An arginine on a helix of the target, a YlxR domain-containing protein from Actinomycetota, sat among two glutamates and a tyrosine from the VH domain of an antibody Fv. The surrounding site mixed further basic side chains with small nonpolar ones.

Target sequence: MPIRTCVGCRERLEQAELVRIRATPDGLARGQGPGRGAYVCPDRVCLDAAIARKAIGRALRTAADADDLARLHSLWPLQPDARARQQK

Starting Fv: VH: QVQLVQSGAEVKKPGASVKVSCKASGYNILDYIIEWVRQAPRQGLEWMGEILPSFNYIRLNQKFKDRVTMTRDTSTSTVYMELSSLRSEDTAVYYCAREGDGIQLAYWGQGTLVTVSS VL: DIVMTQTPLSLSVTPGQPASISCRSSQSLVAFGGINDLYWYLHKPGQPPQLLIYEASKRASGVPDRFSGSGSGTDFTLKISRVEAEDVGVYYCMQGVQRPTTFGGGTKVEIK

Nothing here was measured: the structures and all effects on binding are a prediction model's guesses, presumably reasonable ones. Numbering runs sequentially along each chain and follows no antibody scheme.

That arginine was target Arg53, and VH Glu50 formed salt bridges with both it and target Arg10. CDR-H2 lay against the target helix around Asp48, CDR-H3 reached target Lys54, CDR-L1 met target Arg58 and Ala59, and CDR-L3 followed the target strand from Arg10 to Arg12.

## Variant 1: VH 55

VH Phe55Ile was strongly disfavored by the calculation relative to the starting design, the first incumbent. The phenylalanine, in CDR-H2, had rested against target Asp48. With isoleucine the Fv could not be placed reliably, and that one former contact did not explain so large a loss.

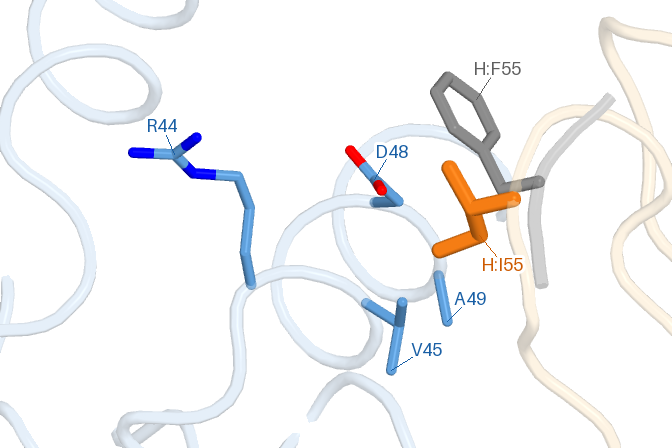
VH Phe55Ile laid onto the incumbent's pose near target Arg44, Val45, Asp48 and Ala49, with the old side chain gray, the new one orange and target residues blue. Each close-up shows one of several predicted models, with close polar atoms joined by dashes; some don't hold up in repeat predictions, and the text doesn't count them.

## Variant 2: VH 50 and 56

Predicted binding was weaker with VH Glu50Trp/Asn56Ile. In CDR-H2, Glu50 had paired with target Arg10 and Arg53, while Asn56 only grazed target Val45. No dependable pose emerged. A bulky indole probably fitted poorly between the arginines, although the two edits were not separated.

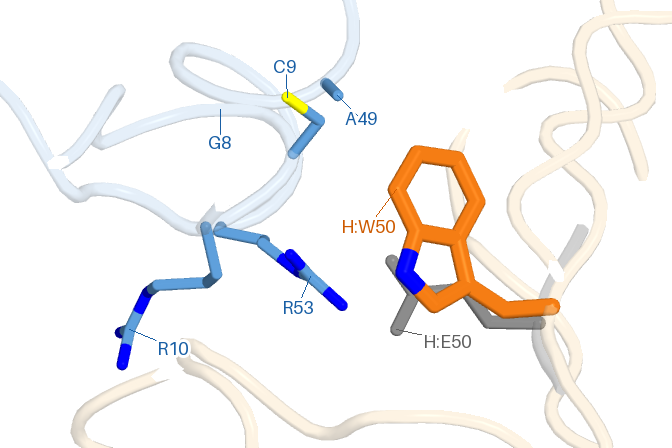
VH Glu50Trp with target Cys9, Arg10, Ala49 and Arg53.

## Variant 3: VH 59 and VL 32

VH Arg59Tyr/VL Phe32Ile scored far below the incumbent. The CDR-H2 arginine had leaned on target Cys9, and the CDR-L1 phenylalanine had covered target Val7 and Ala59. With both contacts altered and the resulting complex uncertain, either edit could have been responsible.

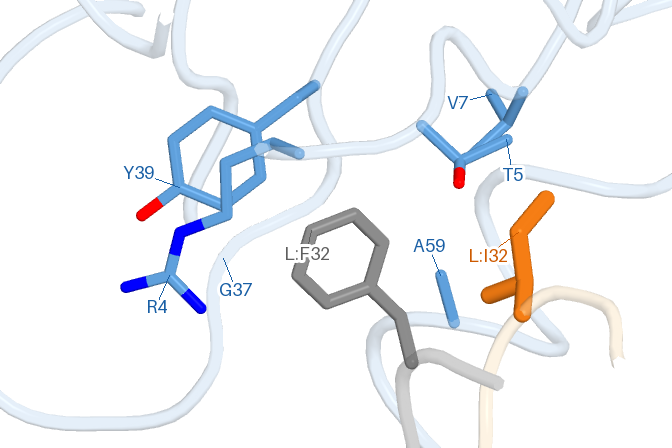
VL Phe32Ile among target Arg4, Thr5, Val7 and Ala59.

## Variant 4: VL 97

VL Val97Leu brought a large predicted loss. This CDR-L3 valine had only brushed target Thr5 and Arg10, so its contacts did not account for the result. The variant had no trustworthy pose; perhaps leucine disturbed the loop that presented VL Arg99 to the target strand.

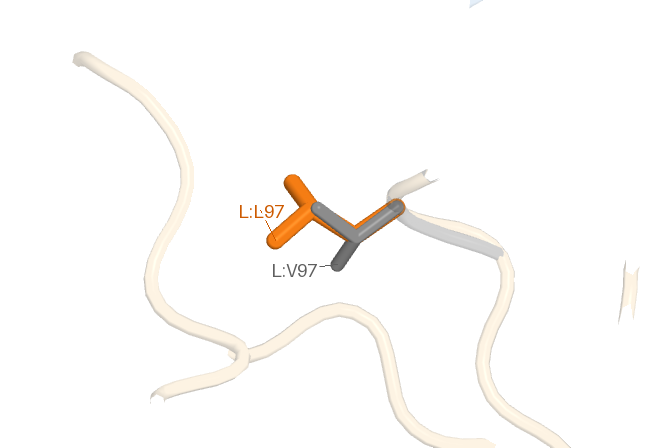
VL Val97Leu laid onto the incumbent's pose, with no target residue near enough to draw.

## Variant 5: VH 59 and VL 96

The calculation heavily disfavored VH Arg59Phe/VL Gly96Val. An aromatic ring again replaced the arginine beside target Cys9, and a CDR-L3 glycine that skimmed target Arg10 acquired a branched side chain. Crowding at either place was plausible, but the docking was too uncertain to say.

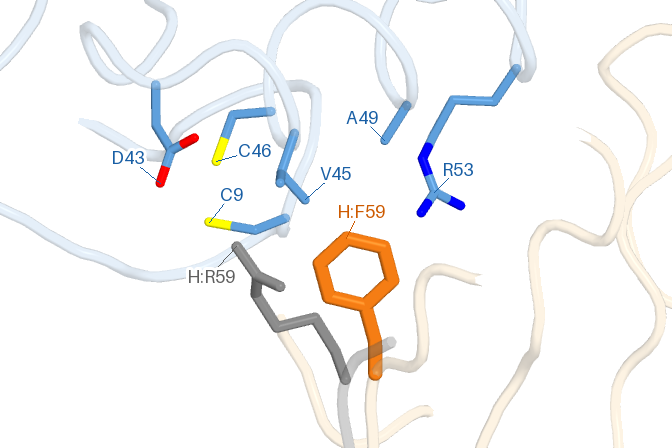
VH Arg59Phe near target Cys9, Asp43, Val45 and Cys46.

## Variant 6: VH 59

On its own, VH Arg59Asp was predicted to be very harmful. It gave no convincing complex, but it did isolate this position. The long arginine had reached target Cys9, and I suspect that aspartate was too short to do so, and wrongly charged for the neighborhood of target Asp43.

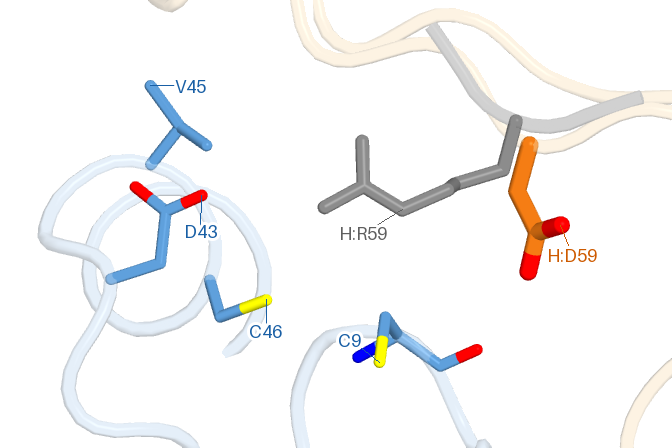
VH Arg59Asp superposed on the incumbent's pose, with target Cys9, Asp43, Val45 and Cys46.

## Variant 7: VH 57

With VH Tyr57Arg, predicted binding was much weaker. This CDR-H2 tyrosine had nestled against target Cys9, Val45 and Ala49, and hydrogen-bonded to target Arg53 and the Gly8 backbone. The variant's placement was unreliable. Arginine presumably sacrificed the ring's fit while bringing positive charge toward another arginine.

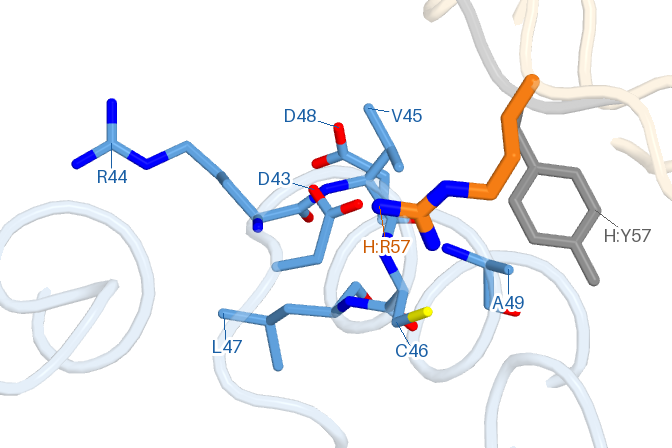
VH Tyr57Arg laid onto the incumbent's pose beside target residues Asp43 through Ala49.

## Variant 8: VH 99 and VL 33

VH Glu99Gln/VL Gly33Asp scored above the incumbent and replaced it, so both edits were carried forward. In CDR-H3, Gln99 stayed against target Arg53 and added a hydrogen bond to the backbone of target Ala52; an amide can donate such a bond where a carboxylate cannot. In CDR-L1, Asp33 gave up glycine's backbone hydrogen bond with target Ala59, kept the one to target Arg61, and lay against target Arg58 in a salt bridge.

Elsewhere, VH Glu35 gained a salt bridge with target Arg53, while the hydrogen bonds from VH Gly102 to target Arg58 and from VH Gln104 to target Arg10 disappeared. The new polar pairings probably outweighed those losses, but neither edit could be credited alone.

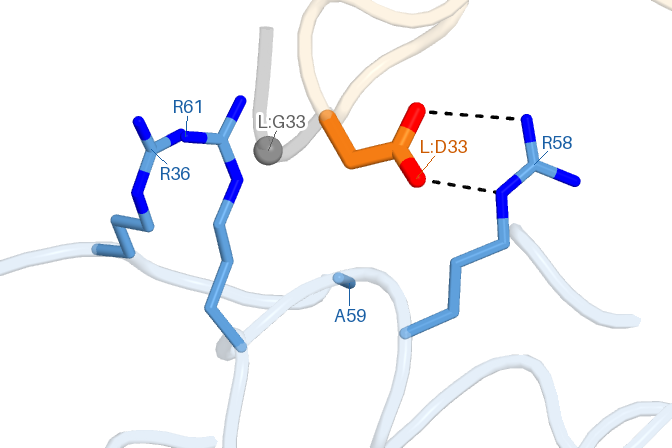
VL Gly33Asp with target Arg36, Arg58, Ala59 and Arg61.

## Variant 9: VH 32 and 50

VH Tyr32Arg/Glu50Asp scored far below the new incumbent. Tyr32, in CDR-H1, had made glancing contact with target Lys54, where arginine might be repelled. Aspartate at VH 50 kept the charge but may have lacked the reach to join target Arg10 and Arg53. There was no reliable structure to distinguish these possibilities.

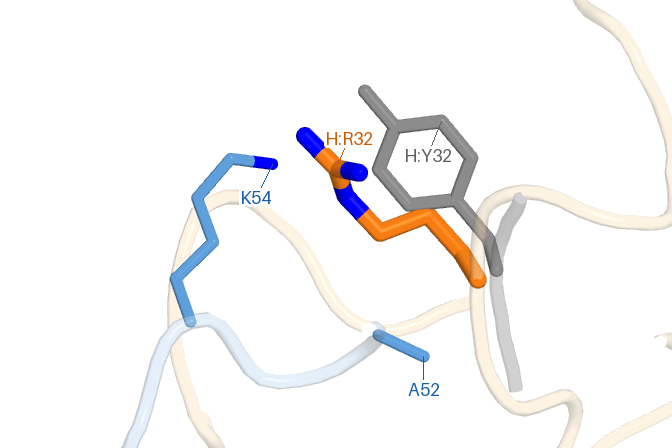
VH Tyr32Arg superposed on the incumbent's pose near target Ala52 and Lys54.

## Variant 10: VH 33 and VL 98

For VH Ile33Phe/VL Gln98Glu, the predicted loss was large. The CDR-H1 isoleucine had fitted against target Ala49, Ala52 and Arg53, and the CDR-L3 glutamine against target Arg12. Glutamate beside an arginine looked reasonable, making the ring my first suspect, but the pair gave no firm pose and the blame stayed unassigned.

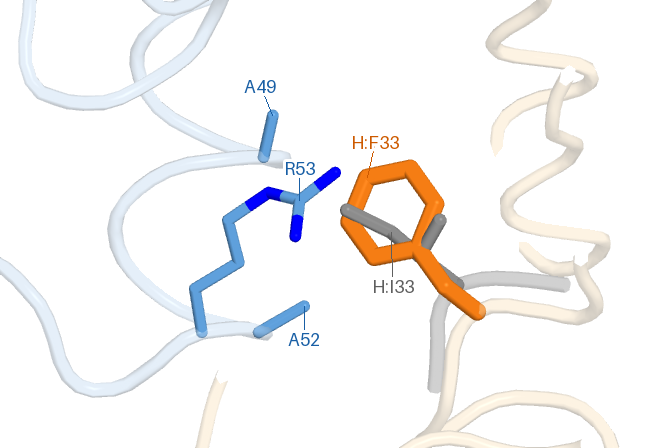
VH Ile33Phe facing target Ala49, Ala52 and Arg53.

## Variant 11: VH 57

VH Tyr57His was sharply disfavored by the calculation. In the incumbent, tyrosine still touched target Cys9, Val45 and Ala49 and hydrogen-bonded to target Arg53. Histidine left the docking unresolved. A smaller, more polar ring apparently could not supply both that nonpolar surface and the reach of the hydroxyl.

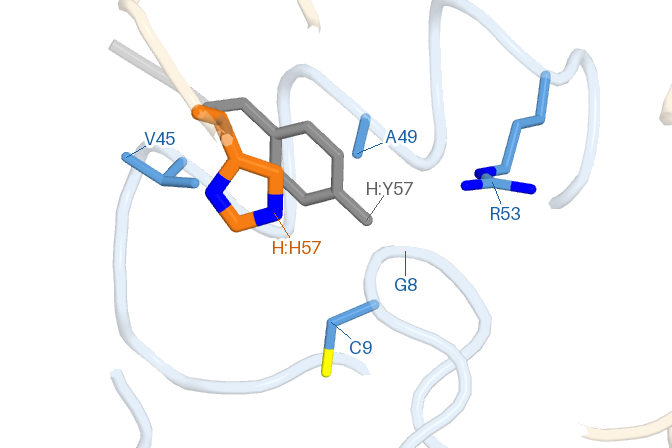
VH Tyr57His with target Gly8, Cys9, Val45, Ala49 and Arg53.

## Variant 12: VH 50 and VL 34

VH Glu50Gln/VL Gly34Ser left predicted binding about the same, and the incumbent stayed. The salt bridges from VH 50 to target Arg10 and Arg53 gave way to a hydrogen bond with target Asp43. In CDR-L1, serine made no persistent contact where glycine had grazed target Arg61. The Fv adopted a different pose, so the tie did not show that glutamine could do glutamate's job in the original one.

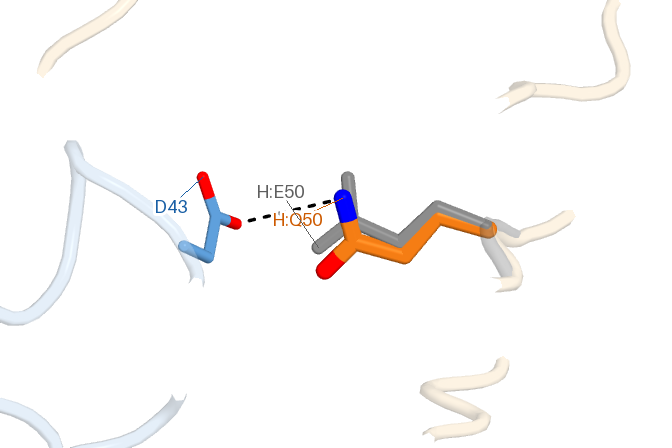
VH Glu50Gln near target Asp43, with the incumbent laid onto the variant's pose.

## Variant 13: VH 33

Predicted binding fell steeply with VH Ile33Leu. Leucine has the same volume as isoleucine but branches one carbon farther out, and with it no credible complex was found. The fit against target Ala49, Ala52 and Arg53 seemed to depend on shape as well as hydrophobicity.

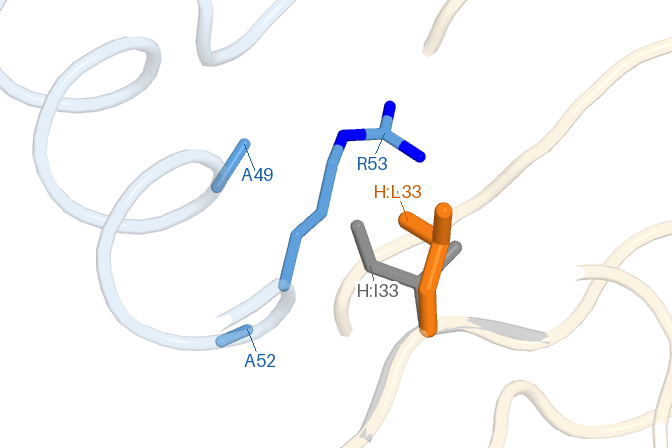
VH Ile33Leu laid onto the incumbent's pose beside target Ala49, Ala52 and Arg53.

## Variant 14: VH 55

VH Phe55Val brought a large predicted gain and became part of the incumbent. Valine kept the contact with target Asp48 and added one with target Val45, a helical turn away. VH Gln104 recovered its hydrogen bond to target Arg10, while VH Glu35 lost its salt bridge with target Arg53.

A compact side chain may have let CDR-H2 settle more closely on the helix. Isoleucine, only one carbon larger, had fared very badly, but it was tried before the VH 99 and VL 33 edits. Either size or background could have made the difference.

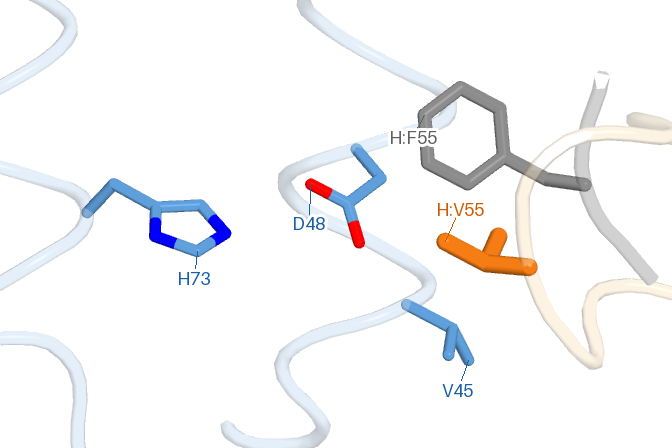
VH Phe55Val with target Val45, Asp48 and His73.

## Variant 15: VL 32

The calculation favored VL Phe32Asp, and this edit too was kept. The ring's contacts with target Val7 and Ala59 were exchanged for contact with target Arg4 and a hydrogen bond to the backbone of target Thr5. Packing against target Arg58 passed from VL Asp33 to VL Ile35. Another acid in CDR-L1 plausibly suited this basic surface, although no salt bridge with target Arg4 appeared.

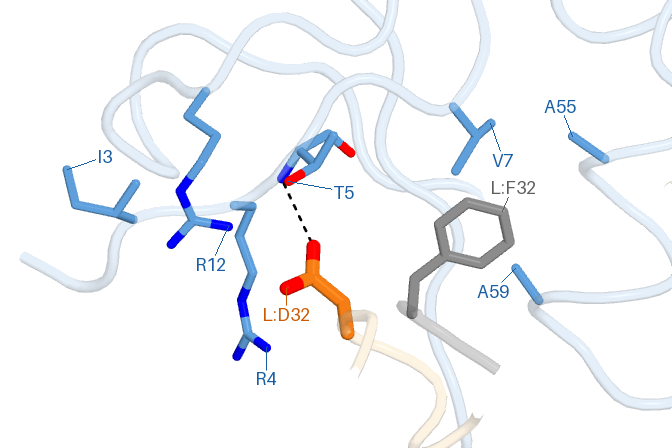
VL Phe32Asp among target Arg4, Thr5, Val7 and Ala59.

## Variant 16: VH 33

VH Ile33Trp was predicted to be severely harmful. Isoleucine now sat against target Ala49 and Arg53, and with tryptophan the Fv found no well-defined position. Together with the leucine and phenylalanine variants, this suggested a snug space shaped for isoleucine.

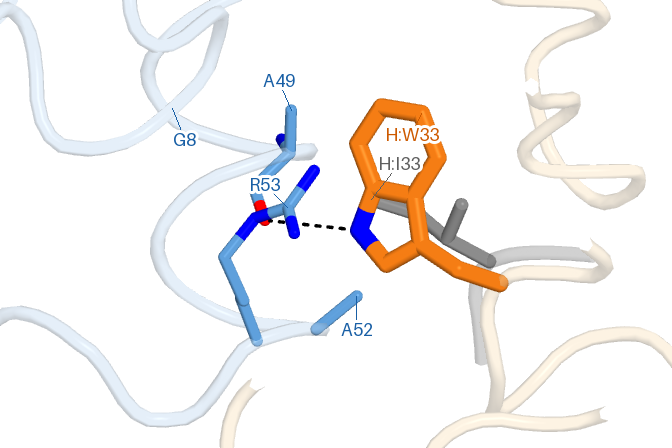
VH Ile33Trp with target Gly8, Ala49, Ala52 and Arg53.

## Variant 17: VL 37

VL Asp37Leu weakened predicted binding. This CDR-L1 aspartate had formed a salt bridge with target Arg58, whereas leucine made no lasting contact. VL Asp33 also lost its bridge to that arginine, and VH Gln104 its hydrogen bond to target Arg10.

Target Arg58 instead paired with VL Glu55 and the backbone of VH Asp101, while VH Ile103 came against target Arg53. These substitutes apparently did not make up for the original network.

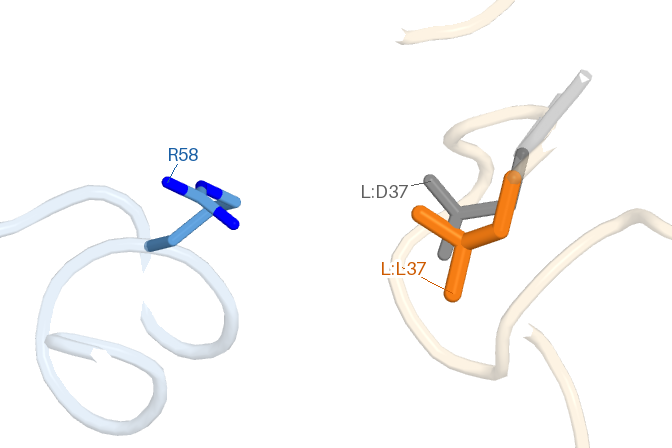
VL Asp37Leu beside target Arg58.

## Variant 18: VH 101

VH Asp101Trp scored far below the incumbent. The CDR-H3 aspartate had both lain against target Lys54 and formed a salt bridge with it. Tryptophan preserved the packing alone, which pointed to the charge pair as the valuable part of the contact.

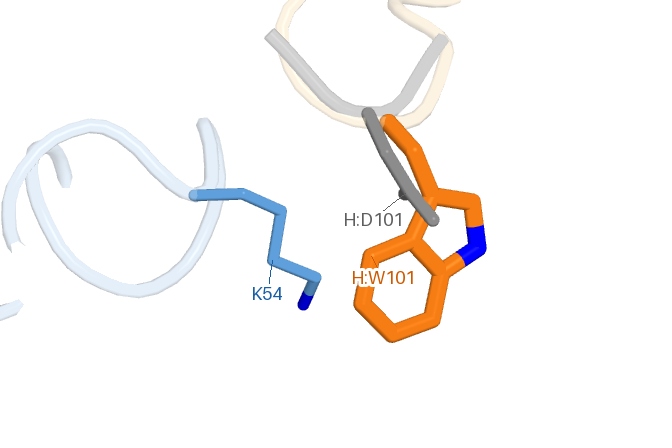
VH Asp101Trp beside target Lys54.

## The final design

The best design overall was variant 15, which carried VH Phe55Val/Glu99Gln and VL Phe32Asp/Gly33Asp. Its predicted binding was much stronger than that of the start, and its interface was modelled with confidence.

Final Fv: VH: QVQLVQSGAEVKKPGASVKVSCKASGYNILDYIIEWVRQAPRQGLEWMGEILPSVNYIRLNQKFKDRVTMTRDTSTSTVYMELSSLRSEDTAVYYCARQGDGIQLAYWGQGTLVTVSS VL: DIVMTQTPLSLSVTPGQPASISCRSSQSLVADDGINDLYWYLHKPGQPPQLLIYEASKRASGVPDRFSGSGSGTDFTLKISRVEAEDVGVYYCMQGVQRPTTFGGGTKVEIK

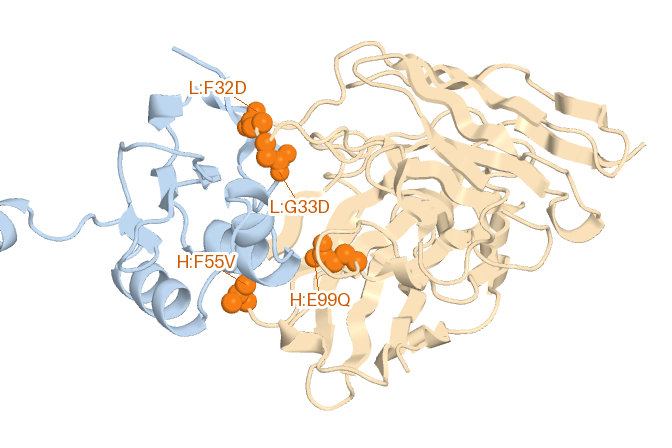
The whole final complex, with the target pale blue, the Fv pale orange and side chains that differ from the start as orange spheres.

## What this target wanted

The predictions favored acids placed at the target's basic side chains: VL Asp33 and Asp37 at Arg58, VH Asp101 at Lys54, VL Asp32 near Arg4 and, in this pose, VH Glu50 between Arg10 and Arg53. More negative charge was no general remedy, since VH 59 did best as arginine, and neutral VH Gln99 belonged to a favored pair of edits.

Along the target helix from Val45 to Arg53, they favored specific shapes: isoleucine at VH 33, a compact valine at VH 55, and tyrosine's ring and hydroxyl at VH 57. On the target strand, CDR-L3 did best unchanged, with VL Arg99 and Thr101 holding target Arg10, although those two were never varied.

The calculations argued against replacing salt-bridging acids with hydrophobic residues, adding bulk at VH 33, or assuming that a conservative swap would be harmless, as leucine was costly at both VH 33 and VL 97.